User: The target is a DUF2750 domain-containing protein from Pseudomonadota.

Target sequence: MNNMKILNVQSLNQVKRLDYFIRKVTDCEVIWGSYGESGWLLLSDKNGRKIVPFWPEKEFVNEYNVTHQYEYFPKKMDLYYFLDKWINGLTKDKINIAVFPVMGKESIIITPLELKDLLENELEQYE

Starting nanobody, numbered sequentially: QVQLVESGGGLAKPGGSLRLSCVATGTISDINEMGWYRQAPGKDRELVAEISSSGRTDYADSVKGRFTISRDDAKNAVYLQMSDLKSEDTAVYYCNIHGGLSGESPLSDRDYWGQGTRVTVSS

Predicted structure:
Amino acid sequence: MNNMKILNVQSLNQVKRLDYFIRKVTDCEVIWGSYGESGWLLLSDKNGRKIVPFWPEKEFVNEYNVTHQYEYFPKKMDLYYFLDKWINGLTKDKINIAVFPVMGKESIIITPLELKDLLENELEQYE
Amino acid sequence: QVQLVESGGGLAKPGGSLRLSCVATGTISDINEMGWYRQAPGKDRELVAEISSSGRTDYADSVKGRFTISRDDAKNAVYLQMSDLKSEDTAVYYCNIHGGLSGESPLSDRDYWGQGTRVTVSS
């Protein structure tokens, strides 16, 4: 992926980044997170609720990790494993999802079940 | 509770073959990634090959076409068939399994490593 594509996609608003995320993740059948010594990156909202960020492609994780690059790196997860196991685990642990966060921009935060519905609806188009 | 038991390492000549095996014992389920890493003396640990729960594989460029990873989910096992061995393949090889018990999340995800099996390729 070239630098111009990275800049153009990152300039999209949060709704368009969600659409890009859903399409790319279902097309490639992988989901990307940020991983370090303490495991997957977890964020908190203003109320202390935990939020896990996910990205559609490796390069966007790298762009997000600029401040923490030596501590965190991109790690992929199989989409069907995510749907089968992580949706339930995230729900159980009351962890919501930040979809395709970009430094300095607002991000859509959704529940695991909402993301599952969006991903499964998109996957139905490939049958 | 969970232990990874590696086997199949040893001495080989250049051009030879070895098959590494790694079996997870104990209570583990919902395995996502299984893989092999290696560490040569004086170097950092590097990914050799990994295989996902859907069967998607990834190889280091230095081993493509020579090594083949496979998994057997019924046995919680991952294998590395190494062919056309080179002196550069000399290293300690570590099995890595990534997954959880039930309901995966950043709080429950587990990363398991074997103790390593030595592969030496010498003329």
């Amino acid at each position: 992926m070239n630098n111009m594509k990275i800049l153009n996609v990152q300039s999209l608003n949060q709704v368009k980044r969600l659409d890009y995320f859903i399409r790319k993740v279902t097309d490639c059948e992988v989901i990307w997170g940020s991983y370090g010594e303490s495991g997957w990156l977890l964020l908190s909202d203003k109320n202390g609720r935990k939020i896990v960020p996910f990205w559609p492609e490796k390069e966007f994780v790298n762009e997000y990790n600029v401040t923490h690059q030596y501590e965190y790196f991109p790690k992929k997860m199989d989409l069907y494993y995510f749907l089968d196991k992580w949706i339930n685990g995230l729900t159980k642990d009351k962890i919501n999802i930040a979809v395709f966060p970009v430094m300095g921009k607002e991000s859509i935060i959704i529940t695991p079940l909402e993301l599952k519905d969006l991903l499964e609806n998109e996957l139905e188009q490939y049958e | 509770q969970v232990q990874l038991v590696e086997s199949g390492g040893g001495l080989a000549k250049p051009g030879g073959s070895l098959r590494l095996s790694c079996v997870a014992t104990g209570t583990i389920s919902d395995i996502n990634e299984m893989g092999w890493y290696r560490q040569a003396p004086g170097k950092d640990r590097e990914l050799v090959a990994e295989i996902s729960s859907s069967g998607r594989t990834d190889y280091a460029d230095s081993v493509k076409g020579r090594f083949t990873i496979s998994r057997d989910d019924a046995k919680n096992a991952v294998y590395l068939q190494m062919s056309d061995l080179k002196s550069e393949d000399t290293a300690v090889y570590y099995c890595n399994i990534h997954g959880g018990l039930s309901g995966e999340s950043p709080l429950s995800d587990r990363d398991y490593w074997g103790q390593g099996t030595r592969v030496t390729v010498s003329s």

Expert: All structures and outcomes here come from a prediction model, with nothing measured in a lab.

User: What happens with asparagine in place of Asp30, in the binder's CDR1? The aspartate forms a salt bridge with target Lys85 and a backbone hydrogen bond to Tyr81.

Expert: Predicted binding is much stronger, and this variant becomes the incumbent, the best design so far. Asn30 keeps the hydrogen bond and rests against both target residues. It gives up the salt bridge, but binder Glu50 gains one with target Lys76 and CDR3's contacts shift, so the benefit may be indirect.

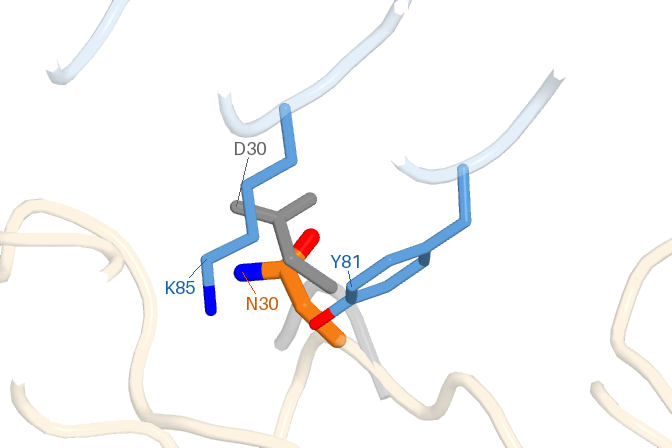
Asparagine in place of Asp30, beside target Tyr81 and Lys85, with the old side chain gray, the new one orange and target residues blue. Throughout, dashed lines are the polar contacts of just the one model drawn; the text follows the consensus of the predictions, so the two can differ.

User: What about valine in place of Leu107 and glutamate in place of Asp109, both in CDR3? Leu107 touches target Leu42, Trp86 and Leu90. Asp109 hydrogen-bonds to target Trp40, Tyr81 and Trp86 and pairs with Lys85.

Expert: By the model, this variant is more likely to bind, so both substitutions carry forward. Val107 trades target Leu90 for Ile95. Glu109 loses the salt bridge but keeps the hydrogen bonds and lies against Tyr81 and Trp86. The fit to this hydrophobic patch may be better, though neither substitution can be credited alone.

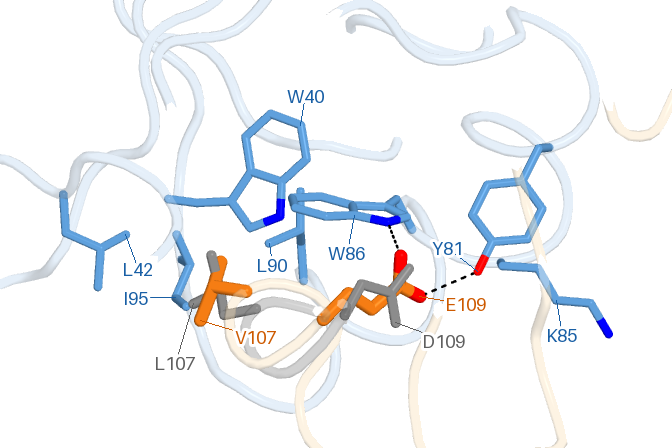
Valine in place of Leu107 and glutamate in place of Asp109, with target Trp40, Leu42, Tyr81, Trp86 and Ile95.

User: And glycine in place of Val107, which sits against target Leu42, Trp86 and Ile95?

Expert: Predicted binding is far weaker, and valine stays. Glycine only grazes target Trp40 and Trp86, probably leaving the hydrophobic patch uncovered and the loop more flexible.

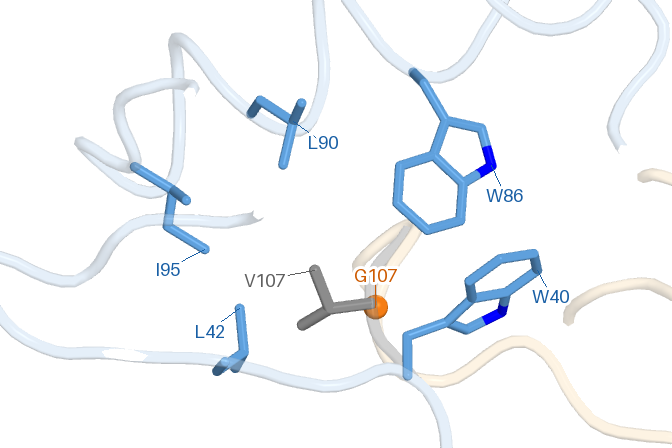
Glycine in place of Val107, near target Leu42, Trp86 and Ile95.

User: How does isoleucine in place of Glu50 fare? That CDR2 glutamate makes the salt bridge with target Lys76.

Expert: The model finds it much less likely to bind. Isoleucine hardly reaches the lysine, the binder shifts, and hydrogen bonds to target Asp78 and Trp40 disappear. The charge pair seems to help hold the nanobody in position.

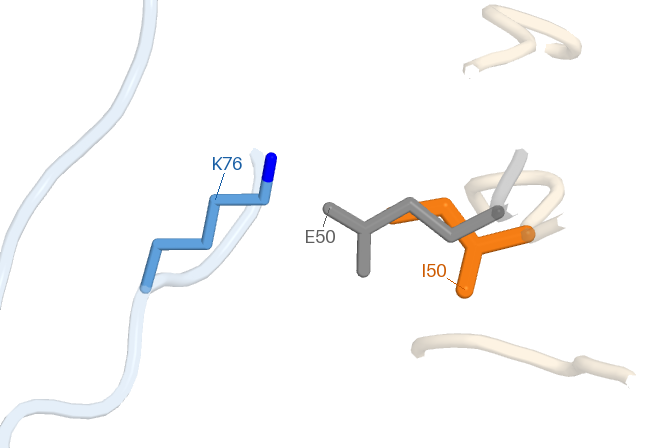
Isoleucine in place of Glu50, near target Lys76.

User: What of asparagine in place of Ser105, the CDR3 residue that hydrogen-bonds to target Asp93?

Expert: It weakens predicted binding. Asparagine keeps that bond and adds one to the backbone of target Gly89, but binder residues elsewhere lose contacts with Met77, Asp78 and Tyr81. Accommodating the larger side chain may cost more than it brings.

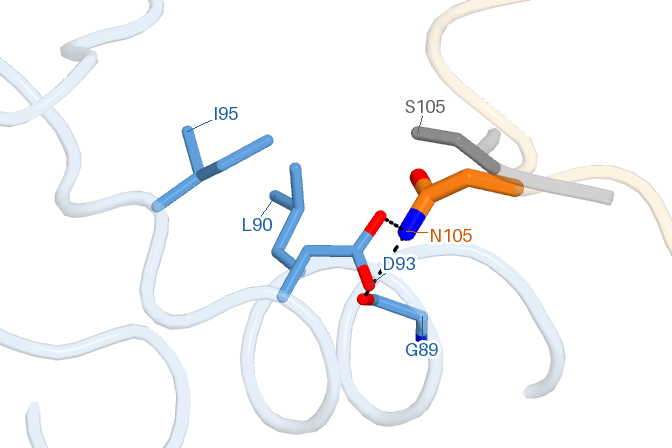
Asparagine in place of Ser105, beside target Gly89 and Asp93.

User: Suppose we put threonine in place of Arg56 and methionine in place of Pro106. Arg56, in CDR2, forms salt bridges with target Glu29 and Asp78. Pro106, in CDR3, nestles against target Trp86, Gly89 and Leu90.

Expert: Predicted binding falls sharply, so neither is kept. Thr56 makes no lasting contact, and Met106 touches target Lys85 instead of Leu90. Losing the charge pairs and losing proline's rigidity could both matter, but this variant cannot separate them.

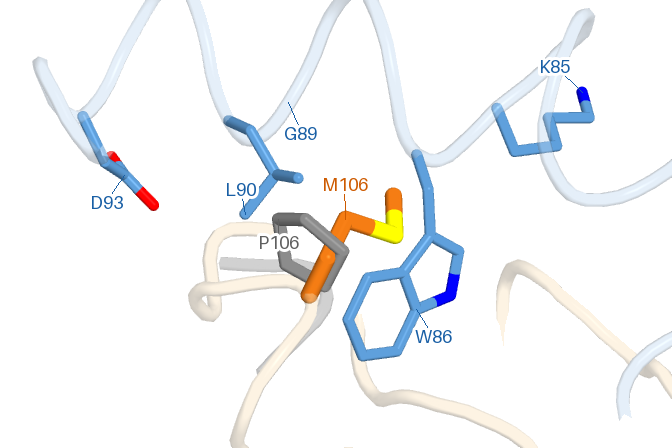
Methionine in place of Pro106, with target Lys85, Trp86, Gly89 and Leu90.

User: What does alanine in place of Ser105 do, given the serine's hydrogen bond to target Asp93?

Expert: This variant is less likely to bind, by the model. Alanine has no hydroxyl to offer Asp93, and binder Pro106 loses touch with target Leu90. The serine's bond may help seat this stretch of the loop.

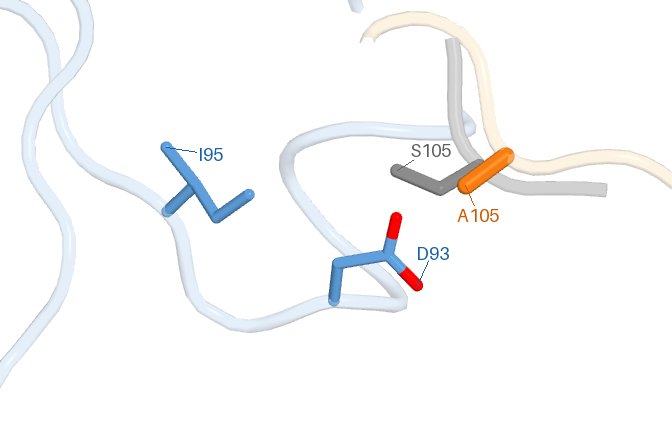
Alanine in place of Ser105, near target Asp93 and Ile95.

User: And glycine in place of Pro106, the residue against target Trp86, Gly89 and Leu90?

Expert: Predicted binding is weaker, and proline remains. Glycine only brushes target Trp40 and Trp86, and new contacts elsewhere do not compensate. The proline ring probably supplies both a nonpolar surface and a constrained backbone.

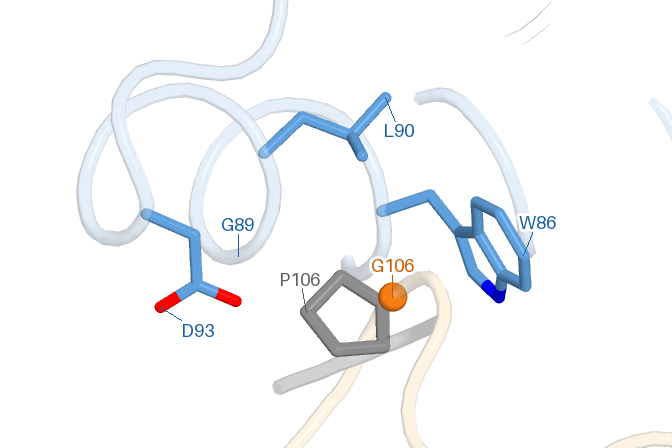
Glycine in place of Pro106, near target Trp86, Gly89 and Leu90.

User: How about aspartate in place of Arg56, the partner of target Glu29 and Asp78?

Expert: The model rates it less likely to bind than the incumbent. Asp56 puts a negative charge near target Asp78, and binder Ser52 loses its hydrogen bond to that residue. Attraction has probably turned into repulsion.

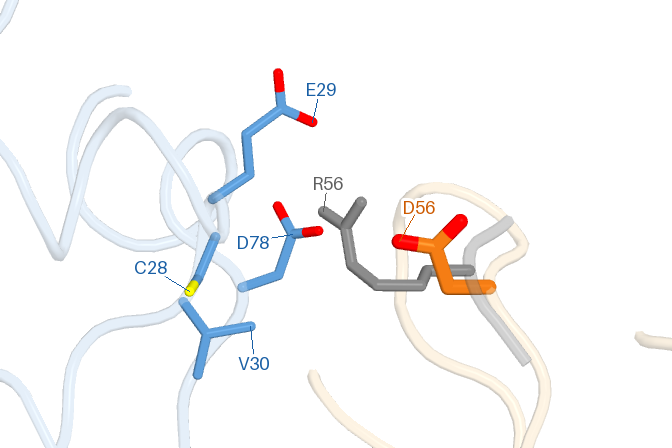
Aspartate in place of Arg56, with target Glu29 and Asp78.

User: What about lysine in place of Arg110? This CDR3 arginine lightly touches target Tyr35, Ser38, Gly39 and Trp40.

Expert: Predicted binding is about the same, so the incumbent stands. Lysine just skims Tyr35. With such light contact, either positive side chain seems to serve.

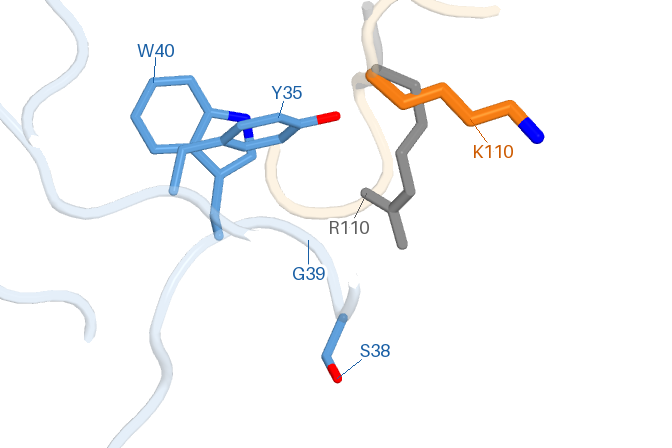
Lysine in place of Arg110, near target Tyr35, Ser38, Gly39 and Trp40.

User: Consider asparagine in place of Arg56 with tyrosine in place of Pro106. The old residues contact the target's Glu29 and Asp78, and its Trp86, Gly89 and Leu90, respectively.

Expert: That variant is far less likely to bind, by the model. Asn56 scarcely reaches Asp78, while Tyr106, like methionine, contacts Lys85 instead of Leu90. Lost salt bridges and added bulk are both plausible causes, and their shares are unknown.

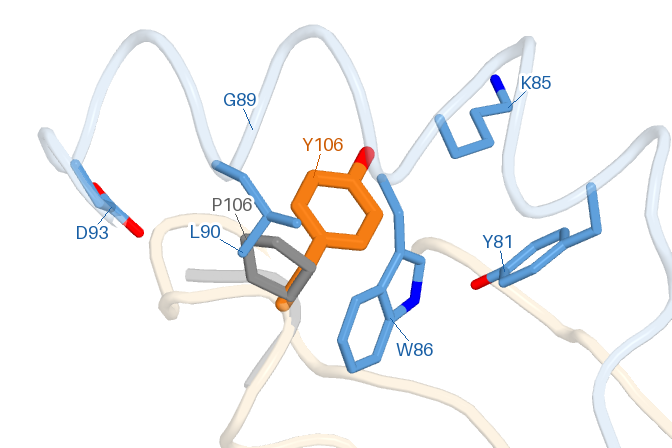
Tyrosine in place of Pro106, with target Lys85, Trp86, Gly89 and Leu90.

User: What happens with threonine in place of Ser105, the hydrogen-bond partner of target Asp93?

Expert: Predicted binding drops, and serine stays. Threonine preserves the bond, yet binder Pro106 again loses target Leu90. Taken with alanine and asparagine, this suggests the position needs both a hydrogen-bond donor and very little bulk.

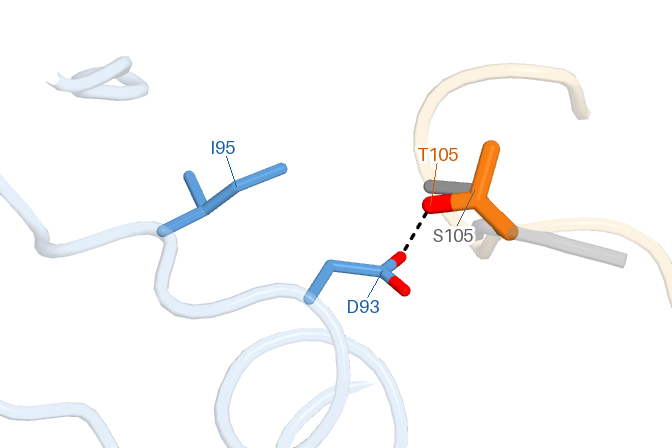
Threonine in place of Ser105, beside target Asp93 and Ile95.

User: And aspartate in place of Asn32? In CDR1, the asparagine touches target Met77 and Tyr81 and hydrogen-bonds to the backbone of Asp78.

Expert: Predicted binding is stronger, making this the new incumbent. Asp32 keeps the hydrogen bond and the Tyr81 contact, and binder Asp111 gains contact with target Tyr35. However, Asp32 loses Met77 and sits near the like charge of Asp78, so the contacts do not readily explain the gain.

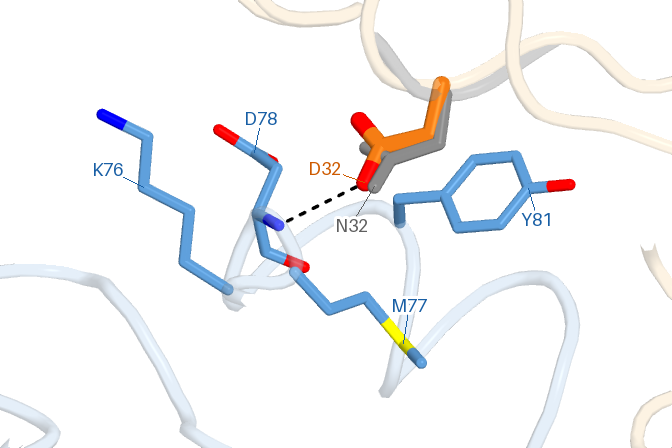
Aspartate in place of Asn32, with target Met77, Asp78 and Tyr81.

User: What about asparagine in place of Asp32 together with alanine in place of His98? Asp32 contacts target Asp78 and Tyr81. His98, in CDR3, lies against target Tyr35, Trp40 and Lys75, hydrogen-bonding to Trp40.

Expert: By the model, binding becomes much less likely, and both are discarded. Asn32 retains only Tyr81, and Ala98 hardly touches Lys75. The reversal at 32 undoes the previous gain, but the larger size of this drop suggests that losing the histidine ring also hurts.

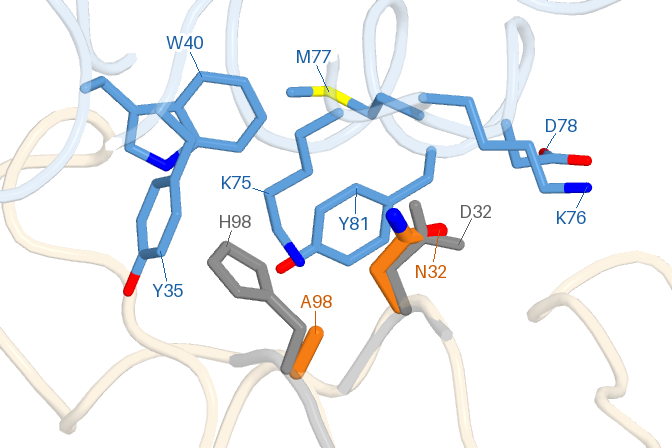
Asparagine in place of Asp32 and alanine in place of His98, with target Tyr35, Trp40, Lys75, Asp78 and Tyr81.

User: How does arginine in place of Asn30 do? The asparagine rests on target Tyr81 and Lys85.

Expert: There is little change in predicted binding, so asparagine is retained. Arginine touches the same residues, though binder Pro106 and Arg110 lose some contacts. Position 30 appears to tolerate a neutral or positive side chain.

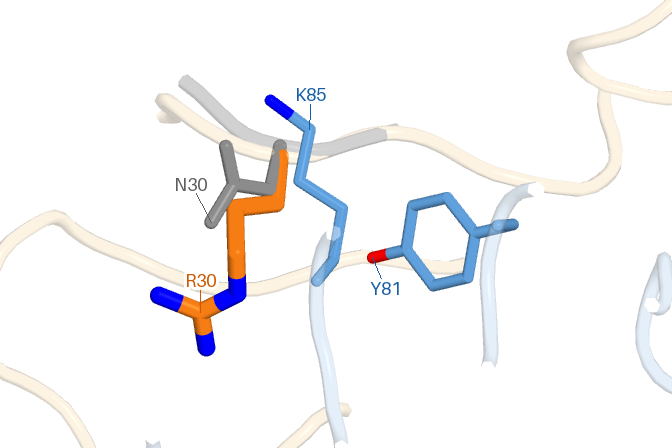
Arginine in place of Asn30, beside target Tyr81 and Lys85.

User: Which design is best overall?

Expert: It is the incumbent carrying Asn30, Asp32, Val107 and Glu109. Its interface is confidently modelled, and its predicted binding is much stronger than the starting nanobody's.

Final sequence: QVQLVESGGGLAKPGGSLRLSCVATGTISNIDEMGWYRQAPGKDRELVAEISSSGRTDYADSVKGRFTISRDDAKNAVYLQMSDLKSEDTAVYYCNIHGGLSGESPVSERDYWGQGTRVTVSS

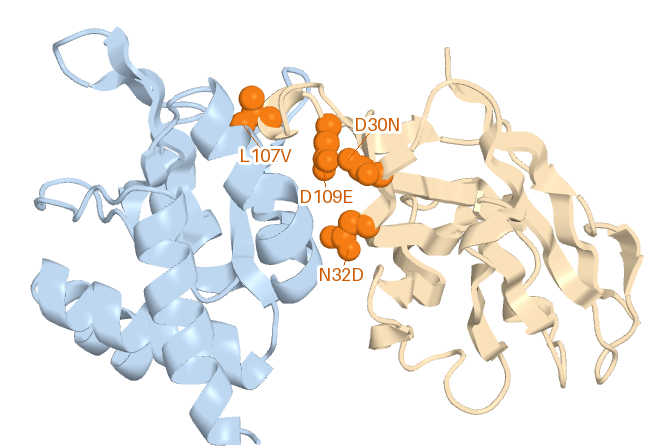
The whole final complex, with the target pale blue, the binder pale orange and side chains that differ from the start as orange spheres.

User: What does this target want from a binder?

Expert: The predictions favor a CDR3 that covers the target's hydrophobic patch, with proline at 106 against Trp86 and Leu90, and a nonpolar side chain such as valine at 107 against Leu42 and Ile95. Beside them, serine at 105 suits target Asp93. His98 and Glu109 engage the target's aromatic residues, though neither is tested alone.

In CDR2, they favor complementary charges: glutamate at 50 for target Lys76, and arginine at 56 near Glu29 and Asp78. In CDR1, they prefer asparagine or arginine at 30 and aspartate at 32. Position 110 accepts arginine or lysine.

The model disfavors glycine at 106 or 107, extra bulk or a missing hydroxyl at 105, isoleucine at 50, and aspartate at 30 or 56. Whether any of these designs really binds remains unknown.